The target is a peptidyl-prolyl cis-trans isomerase from Planctomycetota.

Target sequence: MARVAEGDIVRVRCAGRLTDGREFELAPDGGTVEFIIGHGDMLPALEKAVIGMTPGESRTVVVPKDKAYGPRDEDRIEVIPRKDLPEGITPRVGQRLRLPAENYQVVNATIIQVTDTEIVVDGNHPLAGQDILFHVTLEEIVTL

Starting minibinder: RREERYAEGLALVPDDDDRIKLALFVYLFGGAMSDEEFDAFFDDLEETGDLDEALRRLFARRRQ

Computed backbone of the complex, before any changes:
């Protein structure tokens, strides 16, 4: 009975689920991803979970937010007057902006609210505040 | 440099669910991609504006 060991090449199906209930298949068309165990090719916690699996087996790995992109930071939510927006921008909720900041820095943010006079933007990483649950299924141990 | 390509890529993807999917994919498998593969993936994303198509091309290249 073959079990995944360090050095093996494996093909897995992997799906992600967030605390807000959204789920994502991570390869197109329900496909598989190939990687080499012990090569640093994937998240260490997931790699550890795959070791010892047999083909057809599934495991679930939880990555708490403090080991991913952290909690949401309310200081990254800002209100911007519409008059301060660059000309030619028609703001919409969900739109991602690259806004100039002081000292020639650029702020990447998502518009979360639009009013007649203001927009509210969220500068958090898209995964901030999310625990991530990975569901991994071993499809194949590739024989060398 | 990868950080800059990633930030640019996130701005190209208008759908929130696709943006999350991109983020999850890079988080989970970014280490498995060479710099060349990473750049090619984001070049495809820039060219097509379509995350699923960029992913299909990536996986097609790796299916050797």
């Amino acid at each position: 009975m073959a079990r995944v060991a360090e050095g093996d090449i494996v093909r897995v199906r992997c799906a992600g689920r967030l605390t807000d209930g959204r789920e994502f298949e991570l390869a197109p068309d329900g496909g598989t991803v190939e990687f080499i165990i012990g090569h640093g090719d994937m998240l260490p916690a997931l790699e550890k979970a795959v070791i010892g699996m047999t083909p057809g087996e599934s495991r679930t790995v939880v990555v708490p937010k403090d080991k991913a992109y952290g909690p949401r930071d309310e200081d990254r939510i800002e209100v911007i007057p519409r008059k301060d927006l660059p000309e030619g921008i028609t703001p919409r909720v969900g739109q991602r902006l690259r806004l100039p900041a002081e000292n020639y820095q650029v702020v990447n943010a998502t518009i979360i609210q639009v009013t007649d006079t203001e927009i509210v933007v969220d500068g958090n990483h898209p995964l901030a505040g999310q625990d991530i649950l990975f569901h991994v299924t071993l499809e194949e141990i590739v024989t060398l | 440099r990868r950080e800059e390509r990633y930030a640019e890529g996130l701005a190209l993807v208008p759908d929130d669910d696709d943006r999350i999917k991109l983020a999850l994919f890079v988080y989970l498998f970014g280490g498995a991609m060479s710099d060349e593969e990473f750049d090619a993936f984001f070049d495809d994303l820039e060219e097509t504006g379509d995350l699923d198509e960029a992913l299909r091309r990536l996986f097609a290249r790796r299916r050797q």

All structures and binding effects here are computed, not measured.

Is predicted binding preserved, improved or reduced following Y27L in the binder?

Result: Improved. On helix 2, leucine keeps tyrosine's packing against target L43, A68, Y69 and F134, but gives up I132 and a hydrogen bond to the K67 backbone. Binder A23 gains packing and a backbone hydrogen bond with target Y69, so the smaller side chain may let the helix settle better. This mutant becomes the parent, the design on which further mutations are made.

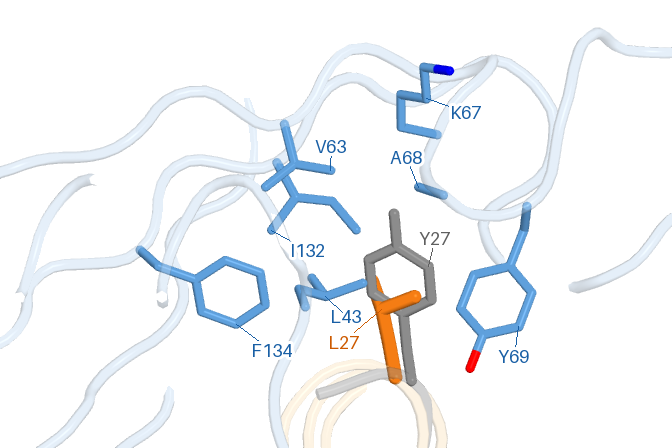
Y27L, with the old side chain gray, the new one orange and target residues, including L43, Y69 and F134, blue. These views use one predicted model apiece and draw its polar contacts as dashes; the text goes by what most predictions agree on, which may be fewer bonds.

In which direction does D17N/K21R push predicted binding?

Result: Downward. Binder D17 loses its salt bridge to target R22 and its packing on F24, while position 21 loses a hydrogen bond to the target's E25 backbone. Neither replacement finds a lasting partner.

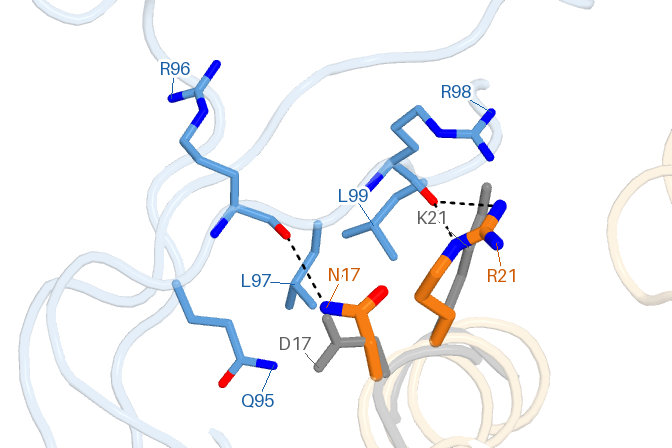
D17N/K21R near target R96, L97 and R98, with the old binder superimposed on the new pose.

What is the expected effect of A23K/L55E on binding?

Result: Expected to diminish it greatly. In the parent, A23 nestles against target Y69 and L127, and L55 against target P28. The mutant cannot be placed reliably, perhaps because long, charged side chains suit these nonpolar contacts poorly.

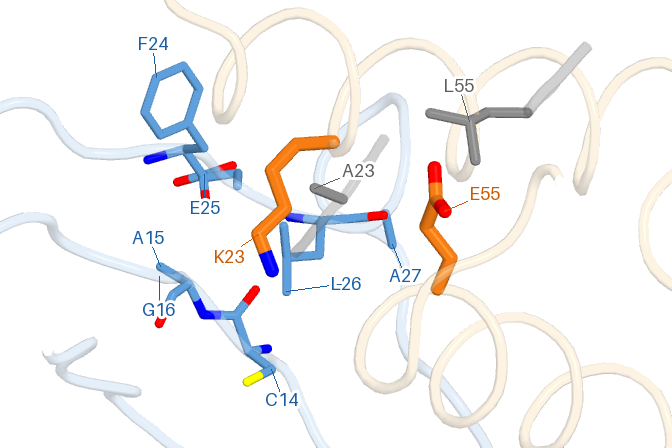
A23K/L55E overlaid on the parent's pose, with target residues including F24, L26 and A27.

Would D17E/K21S likely compromise the binder's hold?

Result: Yes, severely, by prediction. No dependable binding arrangement emerges. Glutamate keeps the charge that pairs with target R22 but changes its reach, and serine may be too short to meet the target's E25 backbone. Either could be responsible.

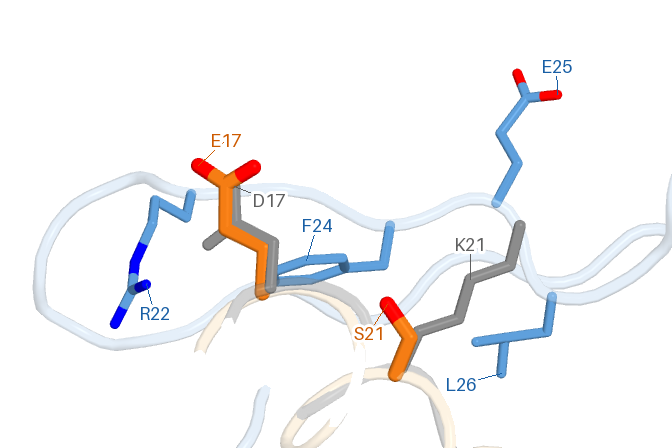
D17E/K21S overlaid on the parent's pose, beside target R22, F24, E25 and L26.

Would the L27E mutant be a stronger or a weaker candidate?

Result: Weaker, as modelled. Glutamate retains target F134 but loses L43, A68 and Y69, and binder A23 parts from target Y69. This largely hydrophobic pocket probably disfavors a charge.

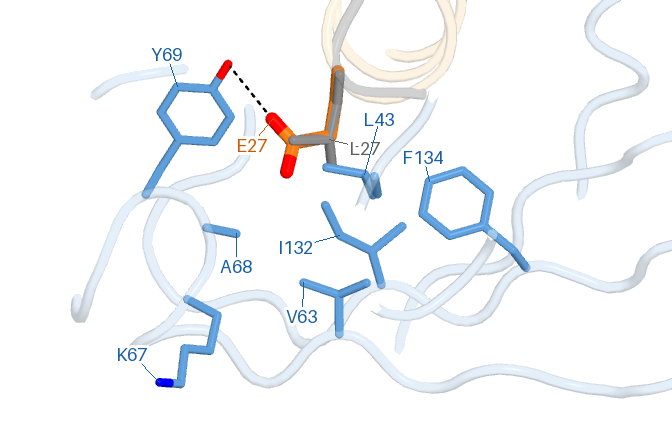
L27E among target L43, A68, Y69 and F134.

What does L10E/L27Y do to predicted affinity?

Result: Leaves it about unchanged. On helix 1, E10 trades packing on target P126 for a salt bridge with R96 and a hydrogen bond to N108. Binder Y27 regains its bond to target K67, but binder Y6 loses target H125, and binder A23 its bond to target Y69. Gains and losses may cancel, and the parent stays.

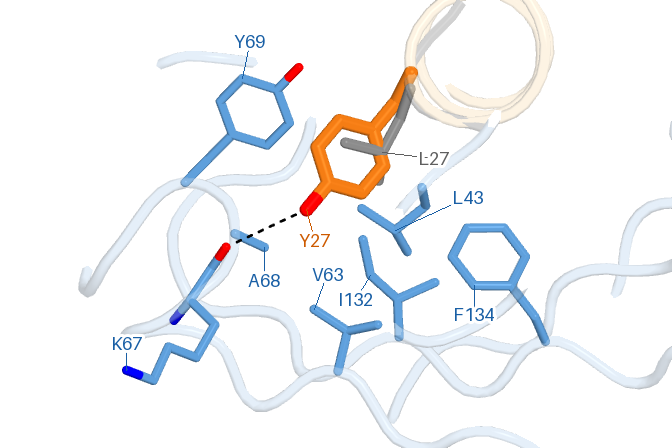
L27Y with target K67, A68, Y69 and F134.

Does K21R/L28V/A32G preserve, improve or reduce computed binding?

Result: Improves it. R21 lies against target F24 and hydrogen-bonds to the backbone of E25, L26 and A27, where lysine reaches only E25. Binder V28 keeps most of leucine's hydrophobic contacts and adds a backbone hydrogen bond with target L43, while binder G32 gives up one with target D41. No single mutation can take the credit, and all three carry forward.

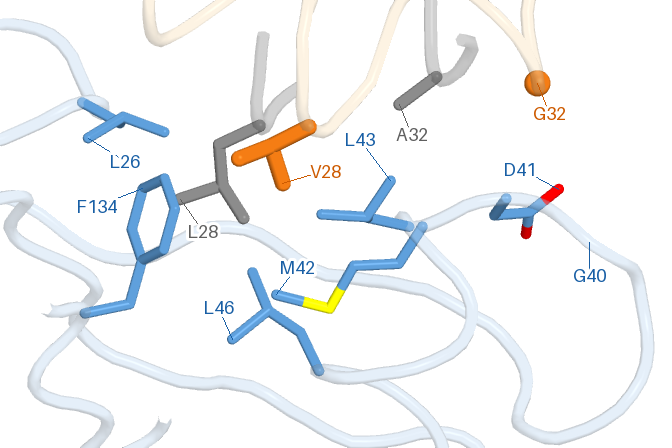
L28V and A32G near target D41, M42, L43 and F134.

Which way does L12A move predicted binding?

Result: Upward. Neither residue at this helix 1 position steadily touches the target, yet binder F25, L27 and F29 gain packing on target L26, L43 and F35, respectively. The effect seems indirect, perhaps a reseating of helix 2. L12A joins the parent.

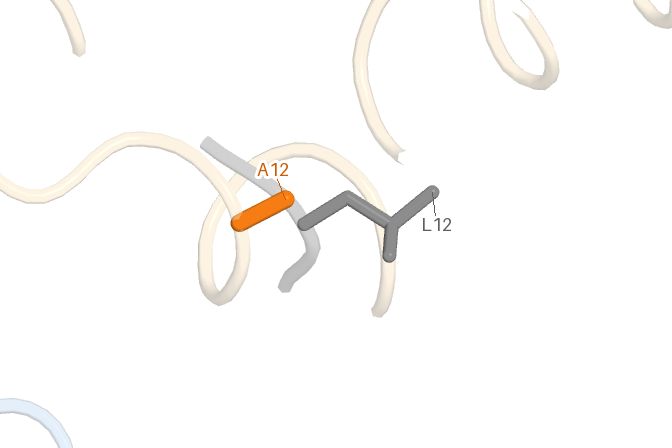
L12A, with no target residue near enough to draw.

What effect on binding is expected from L10M?

Result: Essentially none is expected. Methionine rests on target P126 as leucine does, suggesting that either nonpolar side chain serves. The parent keeps L10.

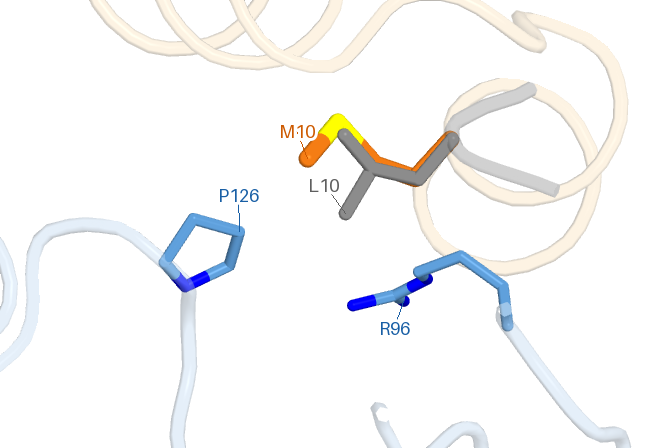
L10M beside target R96 and P126.

Is A11L/D16E likely to loosen the binder's hold?

Result: Unlikely; the hold is predicted to tighten. Alanine only grazes target N108, whereas leucine packs along R96, L97, R98 and N108, and binder E8 gains a salt bridge to target R98. Binder position 16 loses its salt bridge to target R22. The added packing plausibly outweighs that loss, though the mutations are not tested apart. Both are kept.

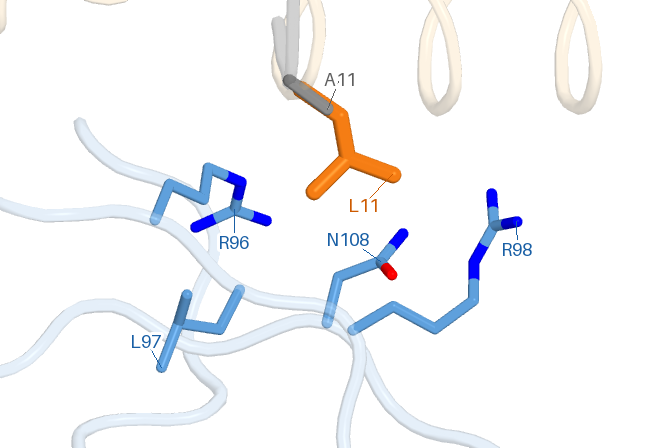
A11L with target R96, L97, R98 and N108.

Does L10V/L27V make a stronger or a weaker candidate?

Result: Weaker, by prediction. V10 loses target P126, and V27 loses target L43. Binder L11 also slips off target R96 and L97, and binder E8 loses its salt bridge. Valine may be too short at one or both sites.

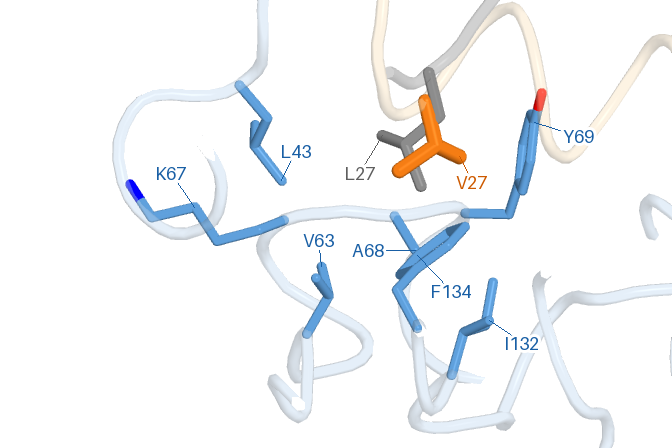
L27V among target L43, A68, Y69 and F134.

What does D17F/F25V/F59M do to computed affinity?

Result: Lowers it. F17 still meets target F24 but cannot form the salt bridge to R22. Binder V25 merely brushes target L26, and binder M59 keeps target V33 but loses P28. New contacts from binder D52 and R62 apparently do not compensate.

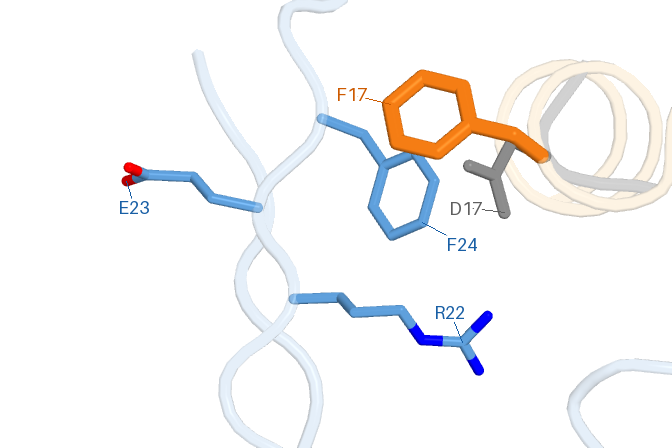
D17F beside target R22, E23 and F24.

Is modelled binding preserved, improved or reduced after D17V/L27N/G32Y?

Result: Greatly reduced. V17 forfeits the salt bridge to target R22. Polar N27 in the binder bonds to the target's K67 backbone but abandons L43 and F134. These losses may dominate, although the bulk of binder Y32, now spread over target D41 through P44, could also carry a cost.

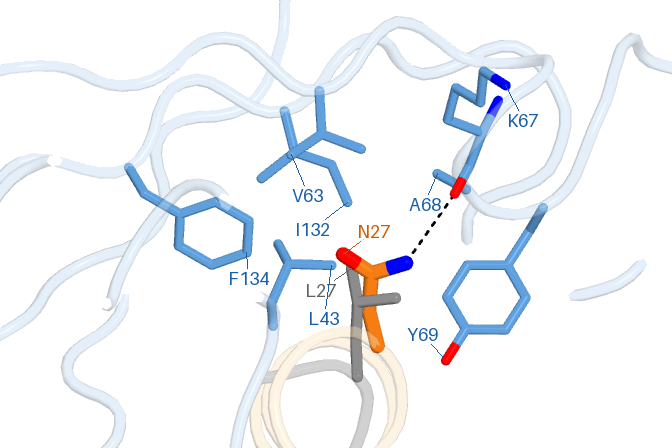
L27N with target L43, K67, Y69 and F134.

In which direction does F29Y push computed binding?

Result: Downward. Phenylalanine contacts target L26, V33, F35 and M42, while tyrosine keeps only V33. The added hydroxyl probably fits poorly in this hydrophobic patch.

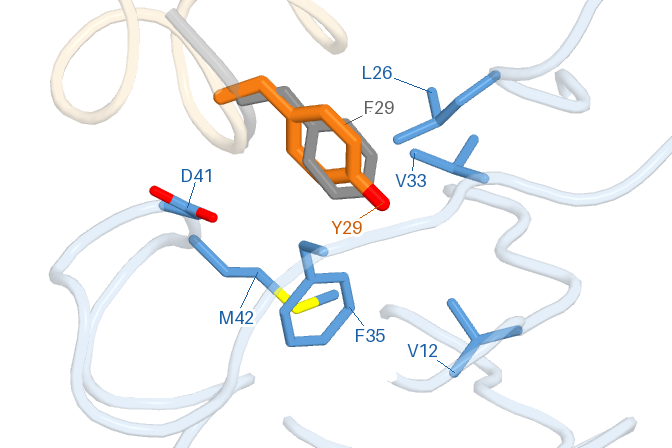
F29Y among target L26, V33, F35 and M42.

How is L11D/A23I/G31A expected to affect binding?

Result: Expected to diminish it. D11 exchanges broad packing for a salt bridge to target R96. Binder I23 reaches target H125 and P126 but loses the backbone bond to Y69, and may crowd out binder Y6, which leaves target H125. Binder position 31 scarcely meets target G40 either way.

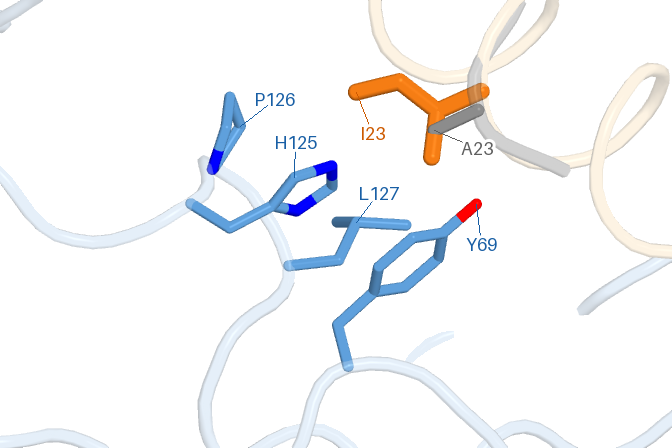
A23I beside target Y69, H125, P126 and L127.

Would L24N/V28L likely compromise the hold on the target?

Result: Yes, the predicted loss is large. The mutant has no trustworthy placement. Parent L24 sits among target F24, L26, L127, I132 and F134. Since earlier parents accommodate L28, burying polar asparagine is the likelier cause, though this is not isolated.

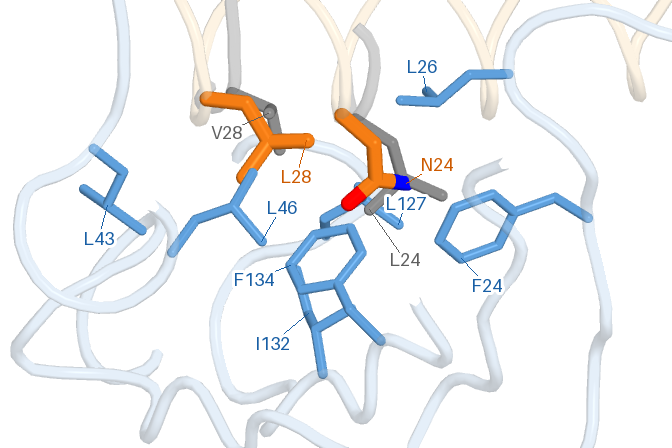
L24N/V28L overlaid on the parent's pose, with target F24, L26, L127 and F134.

Would the E16K mutant bind more strongly or more weakly?

Result: More weakly, as modelled. Glutamate only skims target G94 and T110, and lysine has no stable contact. Binder L11 loses target N108, and binder F29 loses target F35, but the local contacts do not explain why.

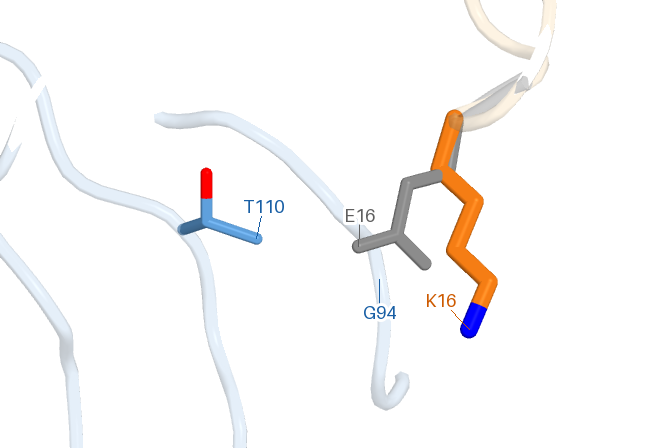
E16K near target G94 and T110.

What happens to predicted affinity with R19F/G32F?

Result: It falls sharply. F19 packs against target R96 and P126 but cannot make arginine's hydrogen bond to the G94 backbone. Binder F32 covers target D41 through P44, while binder Y6, E8 and L10 all lose contacts, suggesting that helix 1 is disturbed.

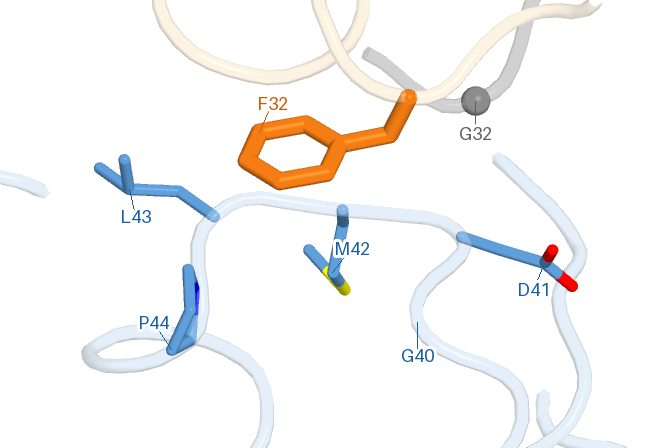
G32F with target D41, M42, L43 and P44.

The best design overall carries A11L/L12A/D16E/K21R/Y27L/L28V/A32G. It is predicted to bind far better than the start, with a confidently modelled interface.

Final sequence: RREERYAEGLLAVPDEDDRIRLALFVLVFGGGMSDEEFDAFFDDLEETGDLDEALRRLFARRRQ

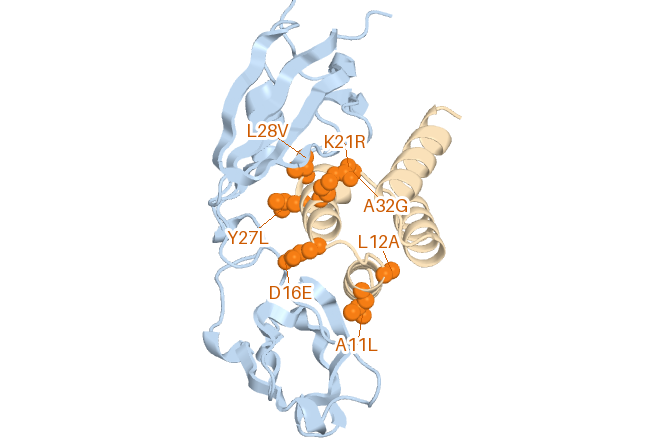
The final complex, with the target pale blue, the binder pale orange and side chains that differ from the start as orange spheres.

The predictions favor a hydrophobic face on binder helix 2, with I20, L24, F25, L27, V28 and F29 covering the target surface around F24, L26, M42, L43, L127 and F134. Fit appears to matter: leucine at binder position 27, phenylalanine at 29 and a small alanine at 23. Around this core, binder D17 pairs with target R22, and binder R19 and R21 hydrogen-bond to the target's backbone.

On helix 1, the favored design sets Y6 against target H125, leucine or methionine at position 10 against target P126, and L11 and E8 beside target R98, with alanine at binder position 12. On helix 4, L55, R56 and F59 enclose target P28.

The predictions argue against charged or polar side chains in the core, a hydroxyl at binder position 29 and lysine at 16. Mutants that replace binder D17, enlarge A23 or put an aromatic ring at 32 also fare worse, though always alongside other mutations.